Q: The target is methylmalonyl-CoA epimerase from an unclassified Thermoanaerobacterium.

Target sequence: MIKKIDHIGIAVKSIEEASKFYEDVLGQKVVGIETLSSENLRTAFIKIGDIDIELLEATSSDSPVAKFIEKKGEGIQHIALEVDDIEASLEKLKSKGIRLIDEAPKTGAGGSKIAFVHPKSTNGVLLELCQR

Starting nanobody: QVQLVESVGGLVQPGDSLRLSCAASGPTSSILSYAWFRQVPGKEREFVSHIFYNGYTEYADSVEGRFTISRDSAKRTVYLQMNTLAPEDTAAYYCAAANEGFRRPGRPELYDSWGQGTLVTVSS

Computed backbone of the complex, before any changes:
Amino acid sequence: MIKKIDHIGIAVKSIEEASKFYEDVLGQKVVGIETLSSENLRTAFIKIGDIDIELLEATSSDSPVAKFIEKKGEGIQHIALEVDDIEASLEKLKSKGIRLIDEAPKTGAGGSKIAFVHPKSTNGVLLELCQR
Amino acid sequence: QVQLVESVGGLVQPGDSLRLSCAASGPTSSILSYAWFRQVPGKEREFVSHIFYNGYTEYADSVEGRFTISRDSAKRTVYLQMNTLAPEDTAAYYCAAANEGFRRPGRPELYDSWGQGTLVTVSS
């Protein structure tokens, strides 16, 4: 069962530069900056109500974020939905024939369980399922 | 490596206030986050408060409105002001630090450096 939108991931060339709009123009605070070495990226989080904006900066050309920017430029890279039970959600998607990028959960930022759904079924939107 | 030393805690009465400090030494310029945790024997460490380098703070629900985290960058010191103390606040209090900021800062495994802890006892 989907609980809510957890965050929106935005691919950017520089989290420092992109953060300025949110901090200086919109008056929002960056609430976290984390490195995800396994994904070759850095992230900055900005809290907006109950939803976070996650700015994603590649740390190498091998990052999925670097590849995204090369093909599509900066912009919304994924939307994350919080689920109650990620294993049950993945099994339900599999039973309906939905193509998954991750067929089992993996570790995301802050130790969460995450999995990506292939965008073929979602009109080109990369969808993340996350469980806290 | 970063070293964290908490001030001496104490024995206080219900309703009293107490201020803890945490002095940081070593390569502290890379620290982005400080936090306070507490632990009652036989239980897991419990999140108390967090401060990010830009002044953003978070508190556990059980202490919000009573406790205040702050820092003095010039002194490389983090404080926990504890007001309206109750017996339920009796615990060992730990200072923690990390070179990152966390969207959800309440998990102990996020922090790279820890103090030795200081006991605060609120009489019943």

A: All structures here, and all verdicts on whether binding rises, falls or holds, are computed rather than measured.

Q: Does the variant with F52Y and E100L weaken or strengthen the nanobody's association with the target?

A: It is predicted to weaken it, so the starting design remains our reference, the best so far. There, binder Phe52 in CDR2 lies against target residues Val30 to Ile33, while Glu100 in CDR3 touches target Glu34 and hydrogen-bonds to Thr35. Leucine's side chain cannot make such bonds, but the variant has no reliable pose, and either mutation could be responsible.

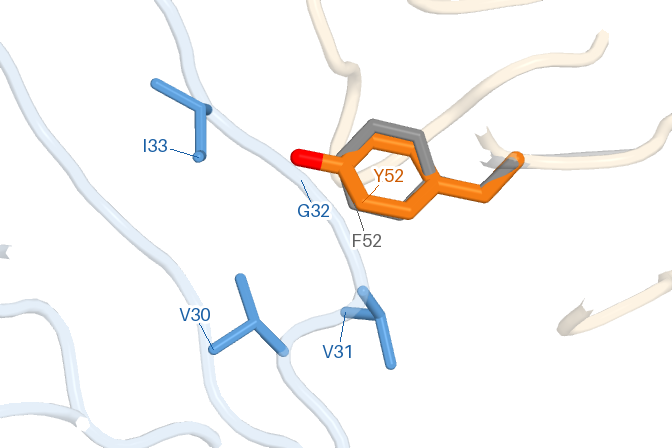
F52Y overlaid on the earlier pose, with the old side chain gray, the new one orange and target Val30 to Ile33 blue. Here and below, any dashes link polar atoms that lie close in one sampled model; the discussion ignores those that don't recur across predictions.

Q: Could E100N cost the binder some of its grip?

A: No, the predicted grip tightens, and this variant becomes the reference. Asn100 keeps the contact with target Glu34 and the hydrogen bond to Thr35's backbone, though not the one to its side chain. Removing a negative charge beside Glu34 plausibly relieves repulsion. Elsewhere, binder Leu32 gains contact with target Ile33, while binder Arg103 loses hydrogen bonds with target Asp6 and Glu34.

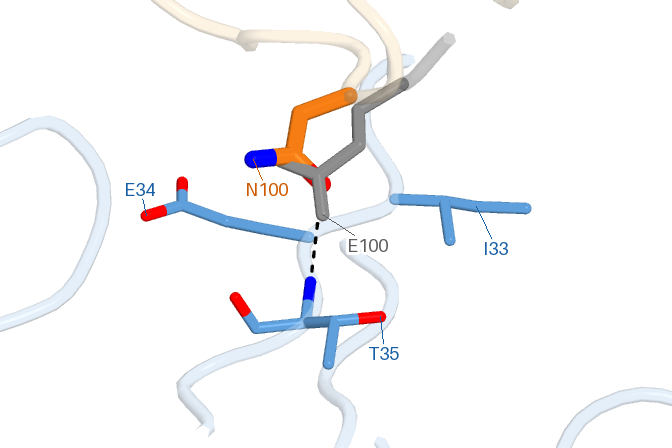
E100N beside target Ile33, Glu34 and Thr35.

Q: Is the nanobody a worse binder than the reference after Y56L and R104D?

A: Yes, it is predicted to bind far worse. In the reference, binder Tyr56 rests on target Lys29 and Val31, and binder Arg104 forms a salt bridge with target Asp6. Leucine removes the aromatic ring and aspartate may repel Asp6, but their effects cannot be separated.

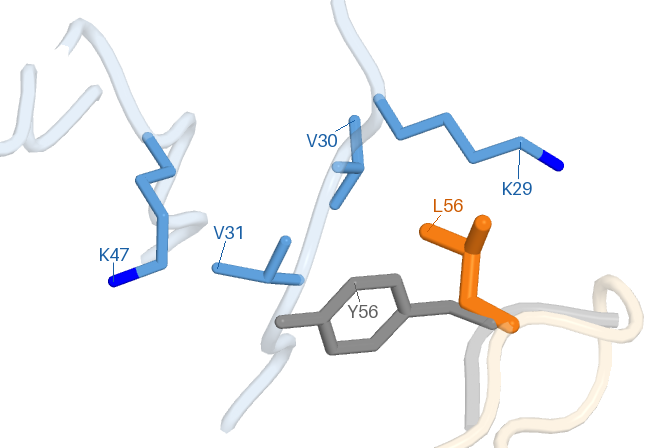
Y56L overlaid on the earlier pose, near target Lys29, Val30, Val31 and Lys47.

Q: Would L32P help or hurt the interaction?

A: Hurt, according to the prediction. Leu32 in CDR1 touches target Ile33, whereas proline finds no lasting contact. The neighbours shift too: binder Phe52 loses Ile33, binder Asn100 trades target Glu34 and Thr35 for Ile33, and binder Phe102 gains a backbone hydrogen bond with target Val31. The new contacts apparently do not repay the losses.

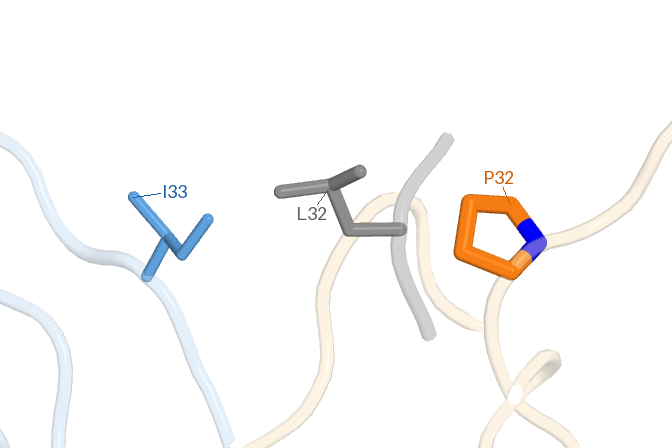
L32P beside target Ile33.

Q: Does Y56R weaken or strengthen the association?

A: It weakens the computed association greatly. With only one mutation, this points to binder Tyr56 itself. Its ring probably gives target Val31 and the hydrocarbon stem of Lys29 a flat surface to lean on, while arginine brings a positive charge near that lysine. No dependable pose emerges to confirm this.

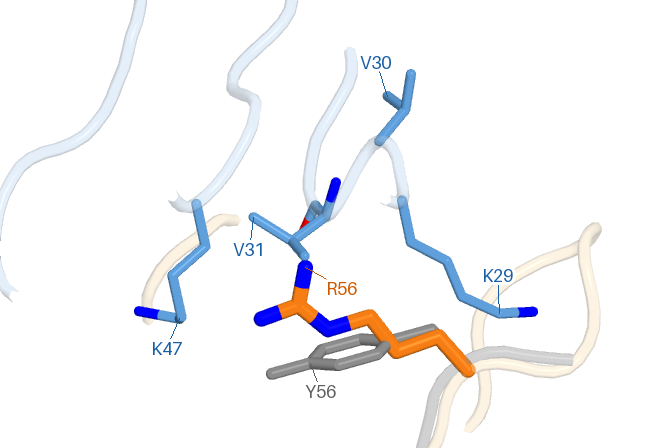
Y56R overlaid on the earlier pose, near target Lys29, Val30, Val31 and Lys47.

Q: Could R103Y loosen the binder's grip?

A: Yes, the modelled grip loosens sharply. Arg103 in CDR3 forms salt bridges with target Asp6 and Asp52, hydrogen-bonds to His7 and lies against Phe45. Tyrosine's placement is uncertain, but although its ring might suit Phe45, it has no positive charge for the two aspartates, which likely explains the loss.

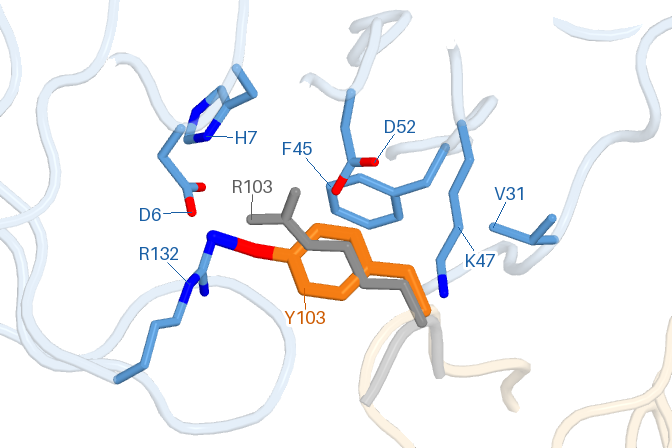
R103Y among target Asp6, His7, Phe45 and Asp52.

Q: With Y56L and L110A, is the binder worse than the reference?

A: Yes, it is expected to bind far worse. Binder Tyr56 normally covers target Lys29 and Val31, and Leu110 in CDR3 sits against the target's loop residue Gly110. Both replacements are smaller and may leave gaps. The variant cannot be placed reliably, and the share owed to each mutation is unknown.

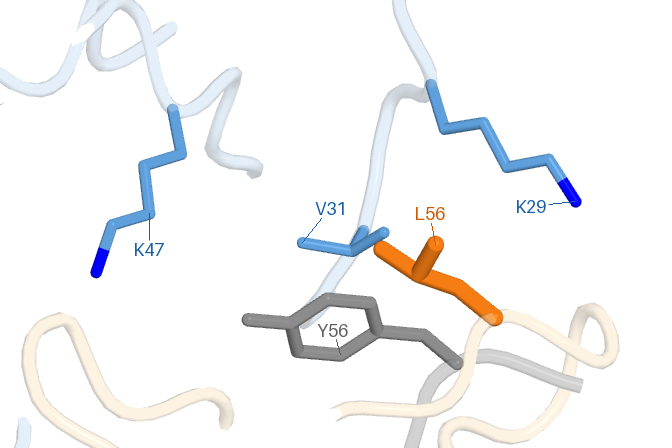
Y56L beside target Lys29, Val31 and Lys47.

Q: Would N100G help or hurt?

A: It is predicted to hurt badly. Binder Asn100 touches target Glu34 and hydrogen-bonds to the backbone of Thr35, and with glycine no clear pose remains. Glycine has no side chain and may make CDR3 floppier. Being uncharged is evidently not enough at this position.

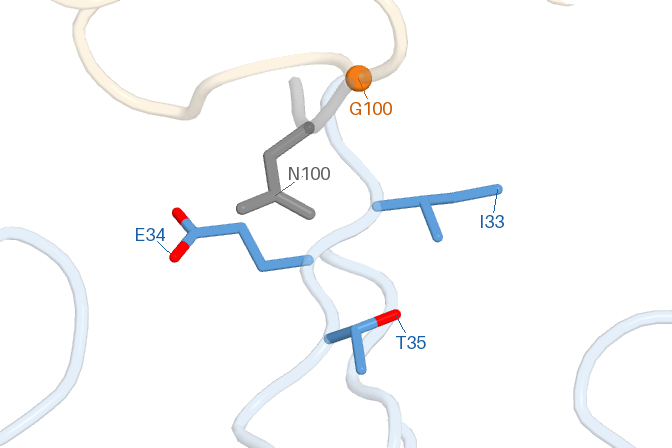
N100G beside target Ile33, Glu34 and Thr35.

Q: Does the L110S variant associate more weakly or more strongly with the target?

A: Far more weakly, by prediction. Binder Leu110 lies against target Gly110, whose lack of a side chain leaves its backbone open to close packing. Small, polar serine probably cannot cover that surface, although its actual contacts are unresolved.

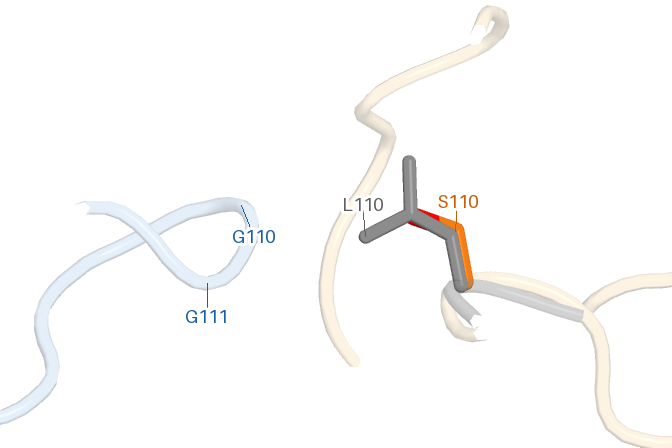
L110S overlaid on the earlier pose, near target Gly110 and Gly111.

Q: Could G101F with F102V cost the binder some grip?

A: Yes, a great deal of its predicted grip. Binder Gly101 makes a backbone-to-backbone hydrogen bond with Ile33 in a target strand, and binder Phe102 leans on neighbouring Glu34. A bulky ring at 101 may block that close approach, while valine at 102 offers less surface. Neither idea is tested alone, and the variant's position is uncertain.

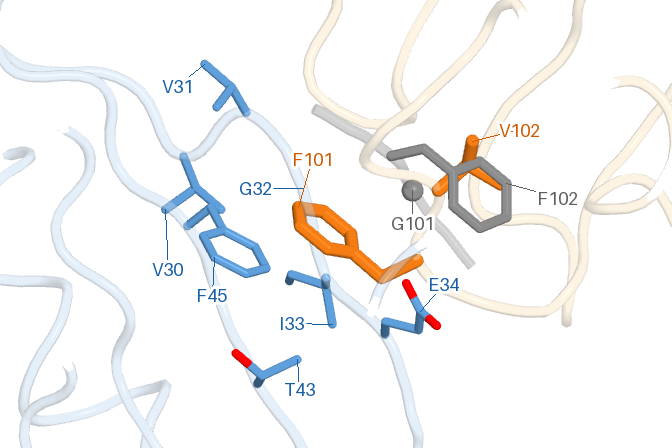
G101F and F102V overlaid on the earlier pose, along target Val30 to Glu34.

Q: Do G101K and R107F leave a worse binder than the reference?

A: Yes, computed binding is far worse. Binder Gly101 again acquires a large side chain where it meets target Ile33. Meanwhile, binder Arg107 normally hydrogen-bonds to the backbone of target Gly110 and Gly111, which a phenylalanine side chain cannot do. Either mutation could explain why no convincing pose appears.

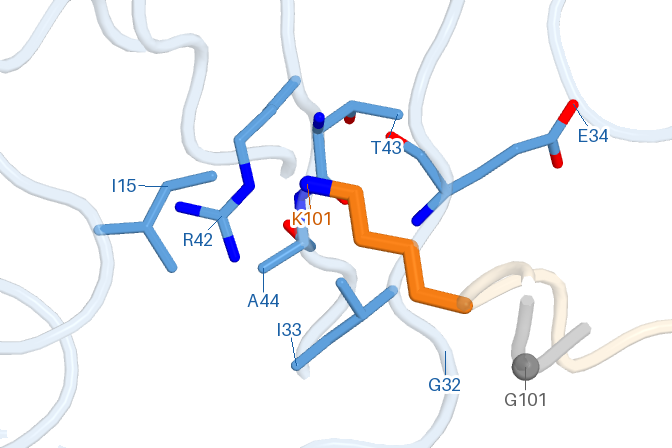
G101K overlaid on the earlier pose, near target Gly32, Ile33, Glu34 and Thr43.

Q: Would N100Q together with R103Q help or hurt the interaction?

A: Hurt, and severely, in the model. Glutamine is one carbon longer than binder Asn100, which could misalign the hydrogen bond to target Thr35. In place of binder Arg103, it removes the charge that pairs with target Asp6 and Asp52. That echoes R103Y, though the new contacts are unknown and both mutations may contribute.

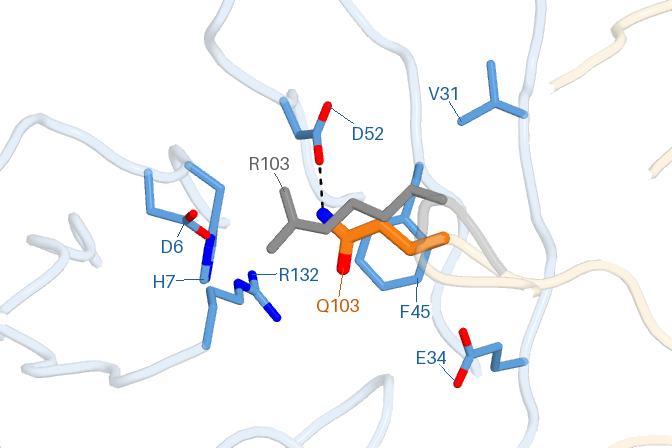
R103Q among target Asp6, His7, Phe45 and Asp52.

Q: Does L110Y weaken or strengthen the association?

A: It weakens the predicted association, though less drastically than serine does. Tyrosine might retain some of the surface that binder Leu110 presents to target Gly110, yet fit less well with its rigid ring and polar tip. Without a trustworthy pose, that remains an inference.

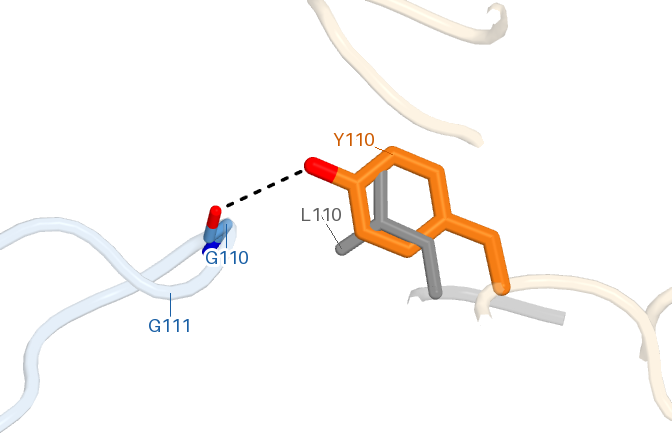
L110Y beside target Gly110 and Gly111.

Q: Could R104E and L110I reduce the binder's hold?

A: Yes, the expected hold is much looser. Binder Arg104 pairs with target Asp6 but also lies against the positively charged target Arg132. Glutamate could attract Arg132, at the price of repelling Asp6. Isoleucine branches closer to the backbone than leucine and may fit differently on target Gly110. No settled pose shows which matters more.

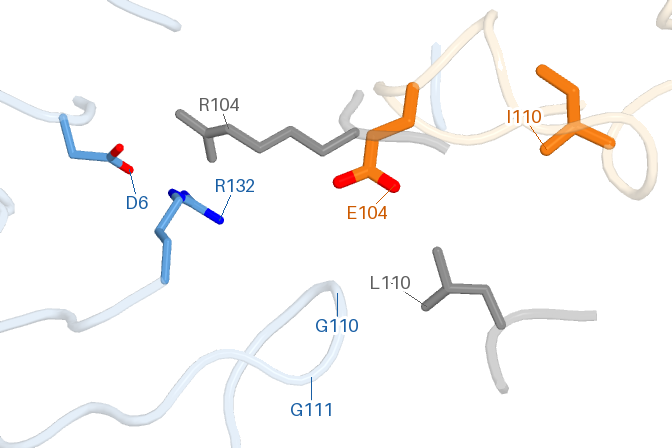
R104E and L110I near target Asp6, Gly110, Gly111 and Arg132.

Q: Is the binder worse than the reference after F52Y and E109P?

A: Yes, it is modelled to bind far worse. Tyrosine adds a hydroxyl where binder Phe52 meets the target's nonpolar stretch from Val30 to Ile33. Binder Glu109 has no consistent target contact, so contacts cannot explain any effect there, though proline could distort CDR3. The pose is unclear, and F52Y again is not tested alone.

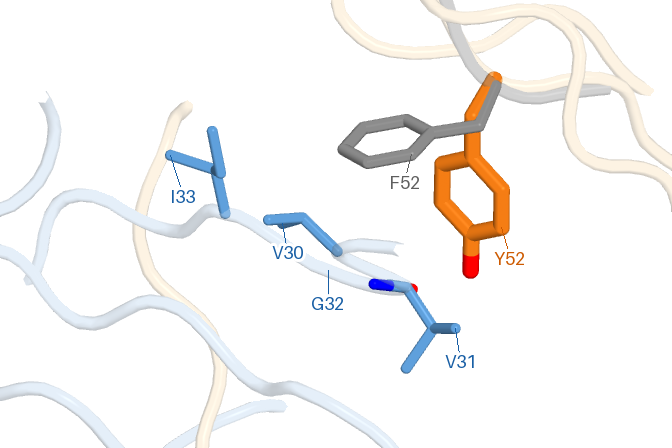
F52Y overlaid on the earlier pose, along target Val30 to Ile33.

Q: Would F52L with Y53F help or hurt?

A: Help, by a large predicted margin, and this variant becomes the reference, with E100N retained. Binder Leu52 touches only Val31 of the four target residues that phenylalanine covers. Binder Phe53 now sits against target Ile33, which Tyr53 only grazes. Binder Leu32 loses its contact with Ile33, and binder Arg104 is no longer near the like charge of target Lys4. A smaller residue at 52 may let the more hydrophobic ring at 53 settle in, but the credit belongs to the pair.

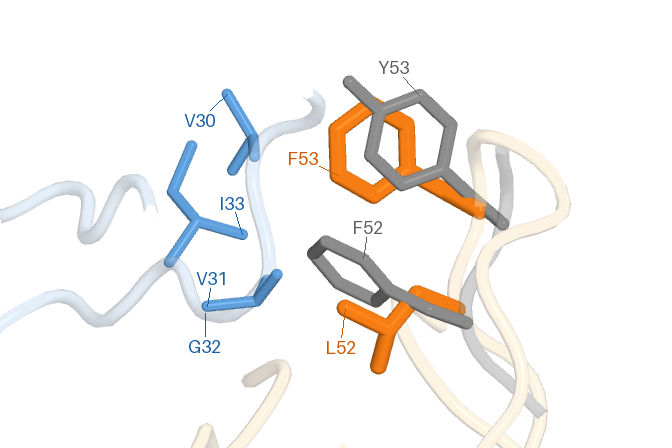
F52L and Y53F along target Val30 to Ile33.

Q: Do G55I and R104I weaken or strengthen the association?

A: They are predicted to weaken it greatly against the new reference. Binder Gly55 only brushes target Lys29, but isoleucine there could strain the CDR2 loop. Replacing binder Arg104 removes a like charge near target Arg132 along with the salt bridge to Asp6. The variant lacks a reliable pose, and either mutation may be to blame.

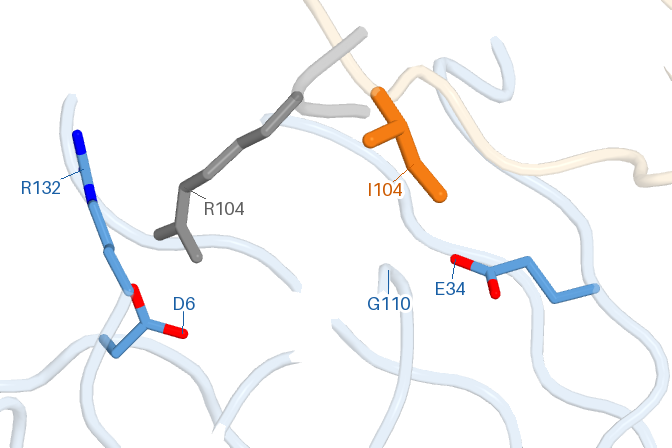
R104I overlaid on the earlier pose, near target Asp6, Glu34, Gly110 and Arg132.

Q: Which design is best overall?

A: The one carrying E100N, F52L and Y53F. It is predicted to bind far better than the start, and its interface is modelled with confidence.

Final sequence: QVQLVESVGGLVQPGDSLRLSCAASGPTSSILSYAWFRQVPGKEREFVSHILFNGYTEYADSVEGRFTISRDSAKRTVYLQMNTLAPEDTAAYYCAAANNGFRRPGRPELYDSWGQGTLVTVSS

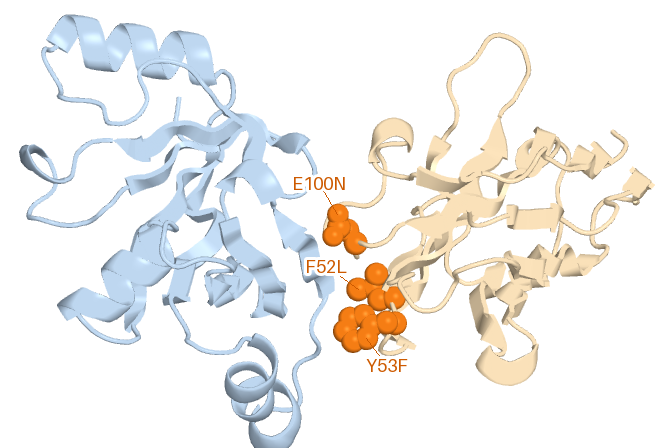
The whole final complex, with the target pale blue, the binder pale orange and the side chains that differ from the start as orange spheres.

Q: What does this target want from a binder?

A: Along target Lys29 to Ile33, the predictions favor hydrophobic packing from CDR2: Leu52 and Phe53 as a pair, plus the ring of Tyr56, with Asn54 hydrogen-bonding to the target backbone. In CDR3, they favor a neutral, polar Asn100 beside target Glu34 and Thr35, and retain Gly101 against Ile33's backbone and Phe102 on Glu34.

They also favor positive charge facing the target's aspartates, with binder Arg103 reaching Asp6 and Asp52, and Arg104 reaching Asp6. At the target's Gly110 and Gly111 loop, binder Arg107 supplies hydrogen bonds and Leu110 an aliphatic surface.

Single mutations argue against proline at binder position 32, arginine at 56, glycine or the original glutamate at 100, tyrosine at 103, and serine or tyrosine at 110. Tyrosine at 52, leucine at 56, bulk at 101 and loss of arginine at 104 or 107 also look unfavorable, though that evidence comes only from paired mutations.